Binder design against the lipoprotein Pal

A helical tryptophan was the most distinctive residue of the site chosen on the peptidoglycan-associated lipoprotein Pal from Rhodobacterales. Near it lay basic side chains, a phenylalanine and a valine-rich strand. The binder was an 82-residue miniprotein. All structures and effects on binding described here were computed, and none was measured.

Target sequence: MLFAANQTTLSGDARAVLARQAEWLNKHGNFSAVVQGHAEETGTREYNLALGARRASAVQEYLVAQGVSSDRIRTLSFGKERPAEICSNESCYAQNRRAVTVVSDTGAGT

Starting binder sequence: SFESALEALDEFARANGGRIPIDSLDFGRESSNQRSFLAGLSPETRAAIQAAVEKRRARVPSGILSRADFLEFRAEVLEALR

Backbone model:
Amino acid sequence: MLFAANQTTLSGDARAVLARQAEWLNKHGNFSAVVQGHAEETGTREYNLALGARRASAVQEYLVAQGVSSDRIRTLSFGKERPAEICSNESCYAQNRRAVTVVSDTGAGT
Amino acid sequence: SFESALEALDEFARANGGRIPIDSLDFGRESSNQRSFLAGLSPETRAAIQAAVEKRRARVPSGILSRADFLEFRAEVLEALR
């Protein structure tokens, strides 16, 4: 899901996606999640690393509020180091302002 | 089971706007419940599964697969397991 520039606030659309993710995680208890936070290419490496971390935390907090056990969720920040697309325009930068929920079968519920 | 994990990931893709991160397909990583399953396969079968992942990773630099790409991956993996 996507964020506005320099924002960690979850939009209504982002919340709807995360609610479906949480429902899925609650149904599939053997899976856990790593939330990967990203930022656009503008700004310093350190700034974007911190922004990615805050984005991942915002997602984690919402998933926990939806009933997902906090021990099934980890966060990770890539900052600007894993762009979805290498950018020269605002449309592309918007695609890198994101958090990605990577679900994996870790055997948590087994 | 490995097959039920693949079915759950298809459900995730459907819940996630038709997209699934390719890193969810890294069954060989240390934290994966499927790591021992993969270790028990023949080297040829393990290599085929890994090649299917890497083929998609090279094709999708964003690291986000469409559901269609995931279903193609699943078909290749299930065929390799036969």

Initially, the binder's first helix lay across target W24. Binder F12 packed against target Q21, W24 and V103, while binder A8 and L9 met target F31. Further along, binder P21, S24 and I64 rested on the target strand from V100 to V103. Each step edited the best design so far and was compared with it.

The first step was E11Y/R29V. Predicted engagement of the target fell sharply, and no reliable pose emerged. Binder E11, in the first helix, had formed a salt bridge with target K27 and a hydrogen bond with H28, while binder loop residue R29 had hydrogen-bonded to target S104. Tyrosine lacks the charge and valine the polar group, so either loss could have contributed.

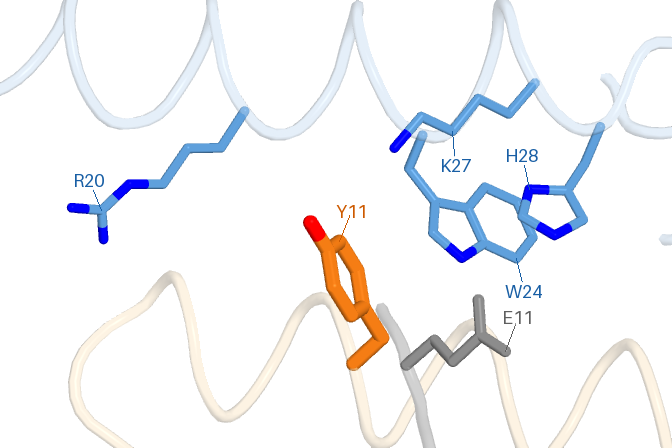
E11Y near target W24, K27 and H28, with the old side chain gray, the new one orange and target residues blue. Only one of the repeated predictions is pictured each time, with dashes for its possible hydrogen bonds; the discussion ignores those that don't recur across predictions.

Modeling A5I/G17D/E30Y suggested better binding. In the first helix, the larger I5 packed on target F31 and D105, which alanine had only grazed. Loop residue D17 added a salt bridge to target R20, whereas Y30 merely brushed target S104, and binder N33 left target G107. The added packing and charge pairing plausibly helped, although no edit was isolated. All three were carried forward.

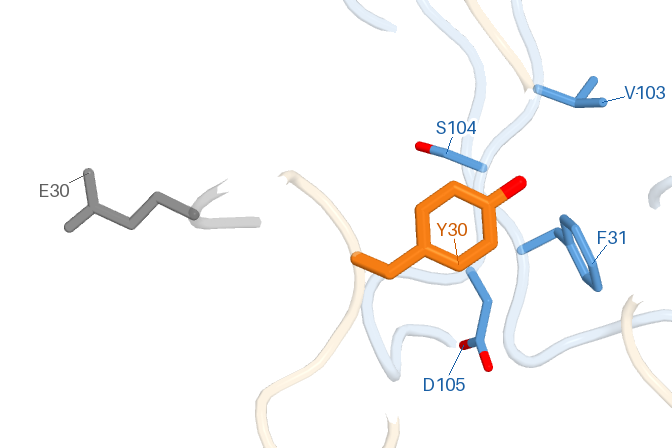
E30Y near target V103, S104 and D105, with the old binder laid onto the new pose.

The next step, L9I/F12H, appeared in the model to impair binding severely. Isoleucine, which branches closer to the backbone than leucine, hardly reached target F31. Histidine kept target W24 and V103 but lost Q21. A new hydrogen bond from binder N33 to the backbone of target T106 apparently could not offset the thinner hydrophobic packing.

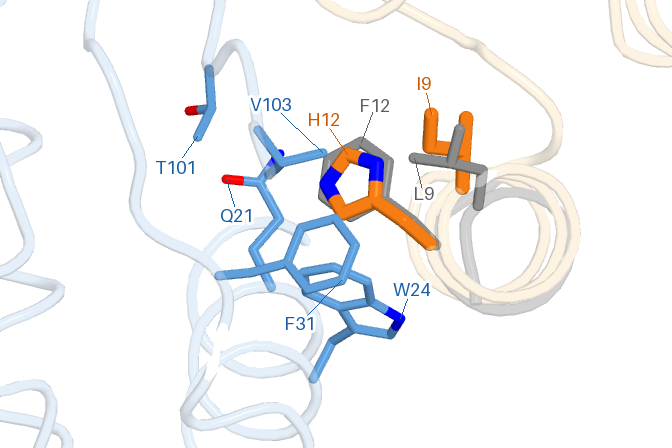
L9I/F12H among target Q21, W24, F31 and V103.

E11I/S31L amounted to a large predicted downgrade, with no dependable pose. Isoleucine could not reproduce the hydrogen bond from binder E11 to target H28. Leucine placed a nonpolar group where the binder's loop serine had skimmed the polar target residues D105 and T106, possibly a second mismatch.

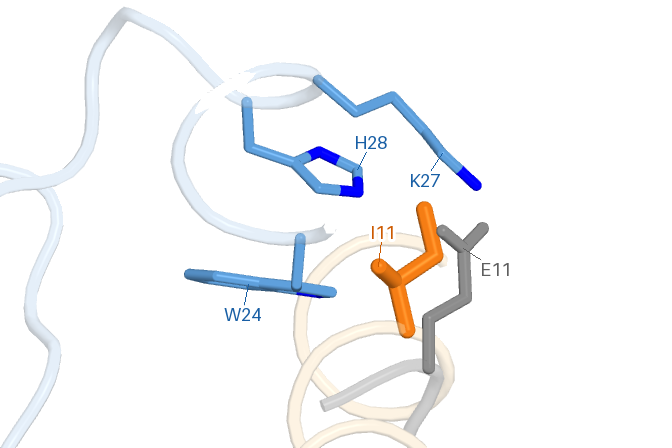
E11I near target W24, K27 and H28, with the variant laid onto the earlier design's pose.

With F12M/P21V/Y30G, computed engagement waned markedly. Methionine retained target Q21 and W24 but not V103, and valine, in the binder's first strand, retained target V100 but not V102. Glycine gave up the light touch on target S104, and binder I5 lost target D105. The rings of phenylalanine and proline may each have spanned neighboring target residues better than their replacements.

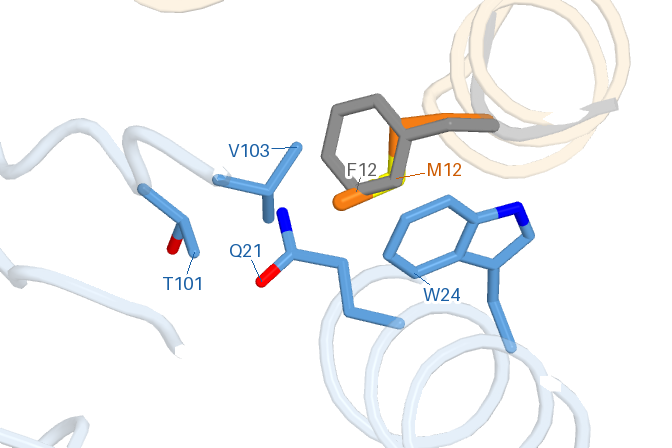
F12M among target Q21, W24 and V103.

Calculations on L9M/P21F/S24P pointed to far poorer binding and left the pose uncertain. Binder L9 had packed on target F31, and binder P21 on target V100 and V102, where phenylalanine may have been too bulky. Proline could not donate a hydrogen bond to the backbone of target V103 as the binder's loop serine presumably had.

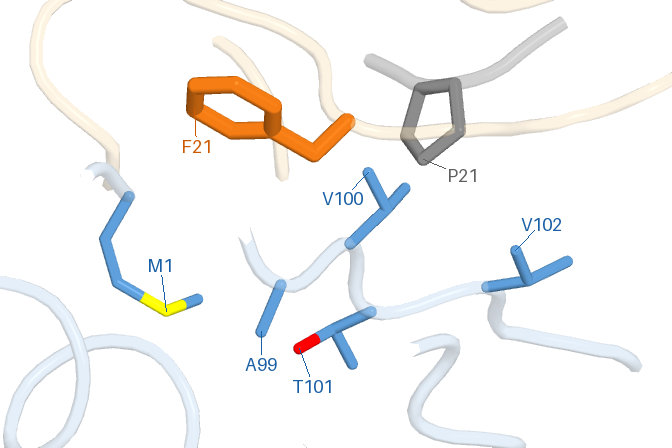
P21F beside target V100, T101 and V102.

A8E/D17L/S31I was modeled next and appeared to weaken binding greatly, yielding no trustworthy pose. Binder A8 had sat against target H28 and F31, its backbone hydrogen-bonded to W24, in a space probably too tight for glutamate. Leucine removed the charge that paired with target R20, and isoleucine put a nonpolar group near target D105 and T106.

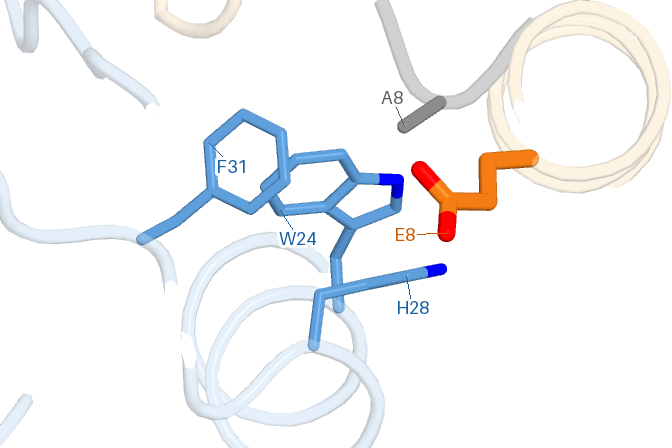
A8E among target W24, H28 and F31.

I5A/D23Q/Y30N counted as a predicted downgrade. Alanine again only grazed target F31 and D105. In the best design so far, binder loop residue D23 paired with target R82 and packed on V102; neutral glutamine kept the packing but traded the salt bridge for a hydrogen bond to target Q36. The backbone of binder N30 bonded to target S104, yet the new bonds seemingly did not repay the losses.

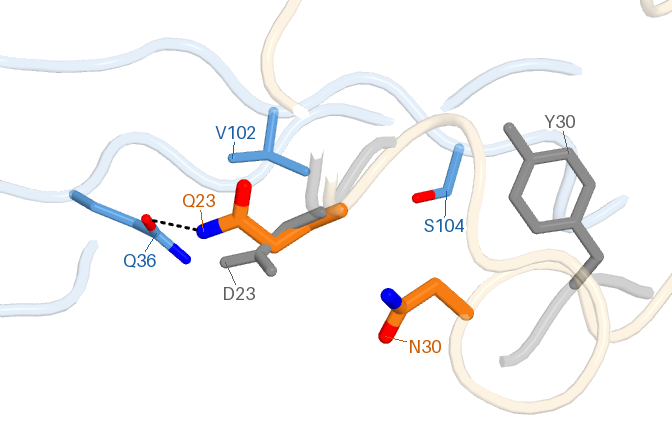
D23Q/Y30N near target Q36, V102 and S104, with the old binder laid onto the new pose.

Engagement by the D23E/Y30H variant was predicted to decline. The longer glutamate stayed on target V102 and exchanged R82 for a hydrogen bond to Q36, while histidine packed on target S104 more fully than tyrosine had. The lost salt bridge was a possible cause, but the two edits could not be separated.

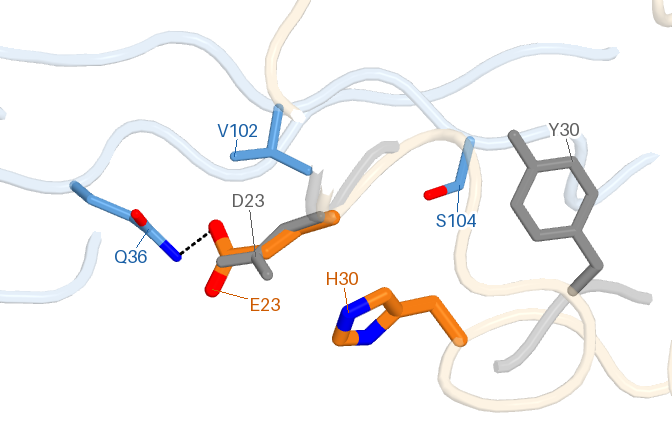
D23E/Y30H near target Q36, V102 and S104, with the old binder laid onto the new pose.

Modeling A15F/P21R/S62H suggested much poorer binding. Binder A15, at the end of the first helix, had hydrogen-bonded to target R20 through its backbone; phenylalanine instead packed on target R20, Q21 and W24. Arginine left target V100 for Q36, and histidine met target P83 and I86 where the loop serine had brushed A84 and R98. The pose shifted, perhaps to accommodate the bulk. Binder R19 gained a salt bridge to target E85, but binder D17, D23 and S24 lost their pairing or packing with target R20, V102 and V103, respectively.

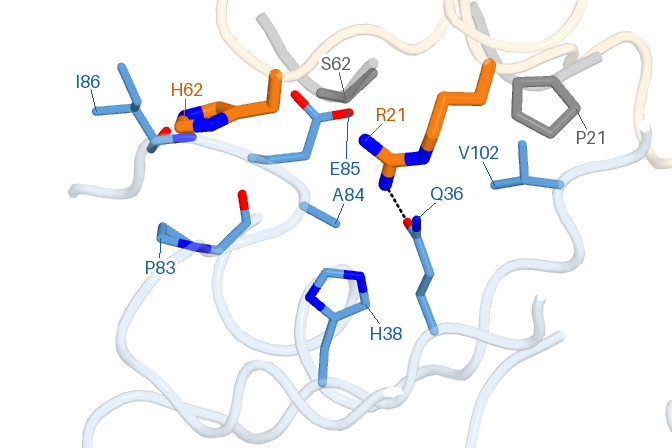
P21R/S62H near target Q36, P83, I86 and V102.

In the model, E11P/N16H/D23E appeared to impair binding heavily, and no pose was credible. The edits replaced the binder's partners for target H28, Q21 and R82, respectively. Besides removing a hydrogen-bonding side chain, proline may have distorted the first helix.

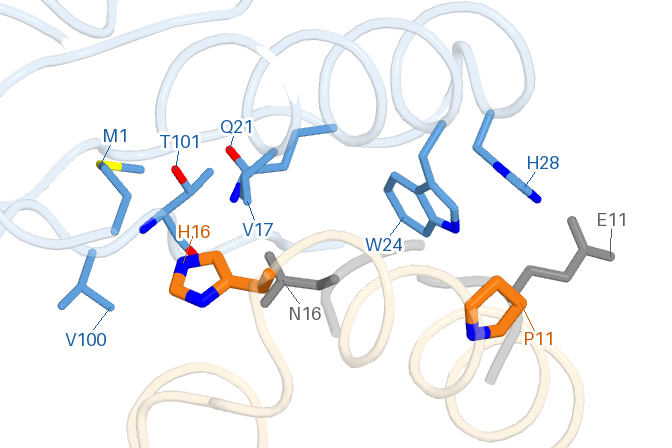
E11P/N16H near target Q21, W24 and H28.

D23E/Q34T represented a predicted upgrade, and both edits were carried forward. Glutamate kept target V102 but lost the salt bridge to R82, and threonine, in the binder's second helix, gave up a faint contact with target D105. These contacts did not explain the gain. They did imply that the R82 pairing was dispensable, and that D23E need not have caused the earlier declines.

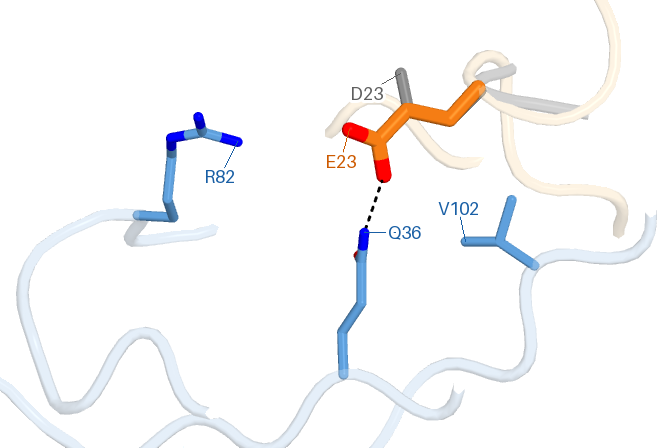
D23E near target Q36, R82 and V102.

For E11F/A15V, modeled engagement dropped steeply. Phenylalanine packed on target W24 in place of the bonds to K27 and H28, and valine touched target R20 without the backbone hydrogen bond. Despite added packing elsewhere, binder A8, N16 and D17 lost their polar links to target W24, Q21 and R20. Hydrophobic contact seemed a poor substitute for this network.

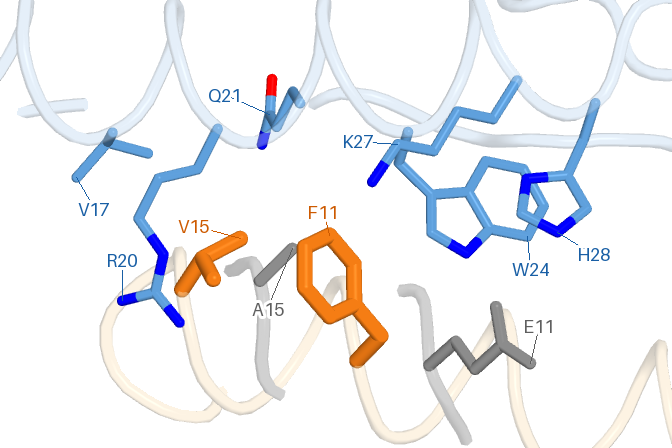
E11F/A15V near target R20, W24, K27 and H28.

Calculations on E3R/I20L/F37R indicated poorer binding. These positions, in the binder's first helix, first strand and second helix, had no stable contact with the target before or after. Any effect was presumably indirect, through charge or folding.

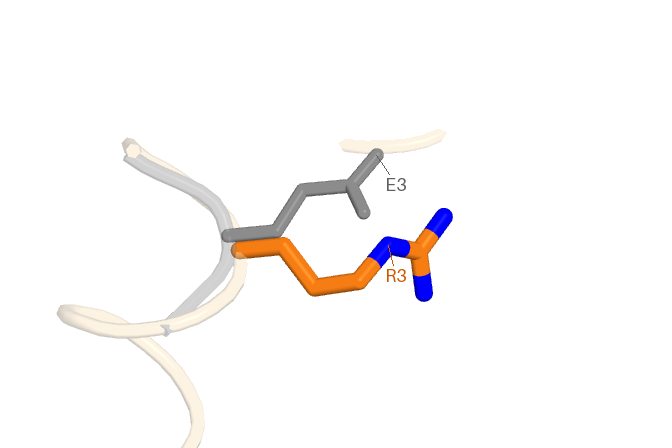
E3R, with no target residue close enough to be drawn.

E7D/D69Q appeared to leave modeled binding about the same and was not kept. Neither position, in the binder's first and fourth helices, held a contact with the target in either form.

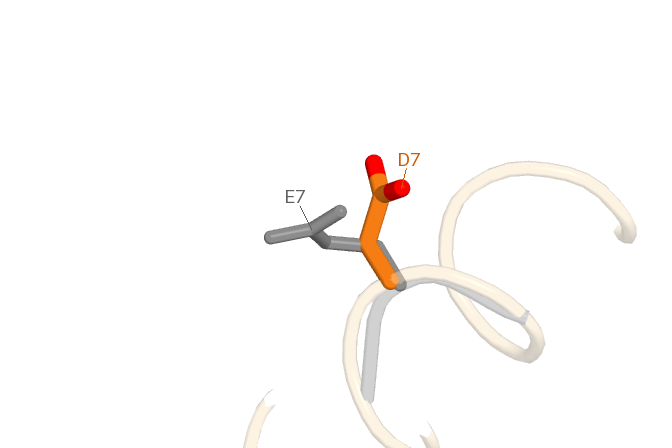
E7D, too far from the target for any of its residues to be drawn.

E7D/S32P came out as essentially neutral for predicted binding and was also not kept. The shortened acid remained clear of the target, as did both serine and proline in the binder's second helix.

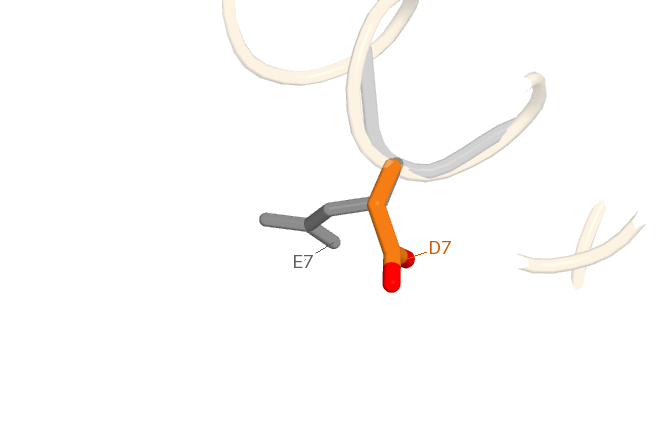
E7D, again without a target residue near enough to be drawn.

The best design overall carried A5I/G17D/D23E/E30Y/Q34T. It had a confidently modeled interface and was predicted to bind far better than the starting binder.

Final binder sequence: SFESILEALDEFARANDGRIPIESLDFGRYSSNTRSFLAGLSPETRAAIQAAVEKRRARVPSGILSRADFLEFRAEVLEALR

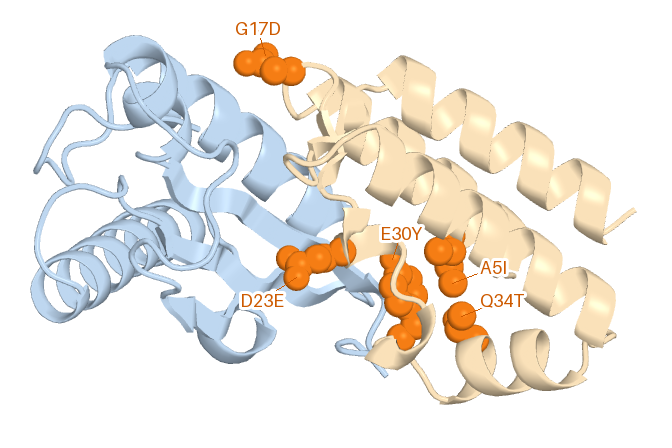
The final complex, with the target pale blue, the binder pale orange and the side chains that differ from the start as orange spheres.

Because edits always came in groups, the preferences at single positions remained inferences. The predictions favored a hydrophobic center on the binder's first helix, with F12 spanning target Q21, W24 and V103, L9 on target F31, and the larger I5 nearby. Alanine suited the close approaches at binder positions 8 and 15. Around this center, they favored acids at binder positions 11 and 17, facing target K27, H28 and R20, and an asparagine at 16 to bond with target Q21.

Along the target strand, the favored binder residues were a compact P21 on V100 and V102, I64 on V100, E23 on V102, and S24 bonding to the V103 backbone. Beyond it, binder Y30 packed on target S104 and D105, and the small, polar S31 formed a backbone hydrogen bond with D105. The predictions disfavored designs that removed the acid at binder position 11, replaced F12, or added bulk at positions 8, 15, 21 or 31, even where the new side chains made contacts of their own.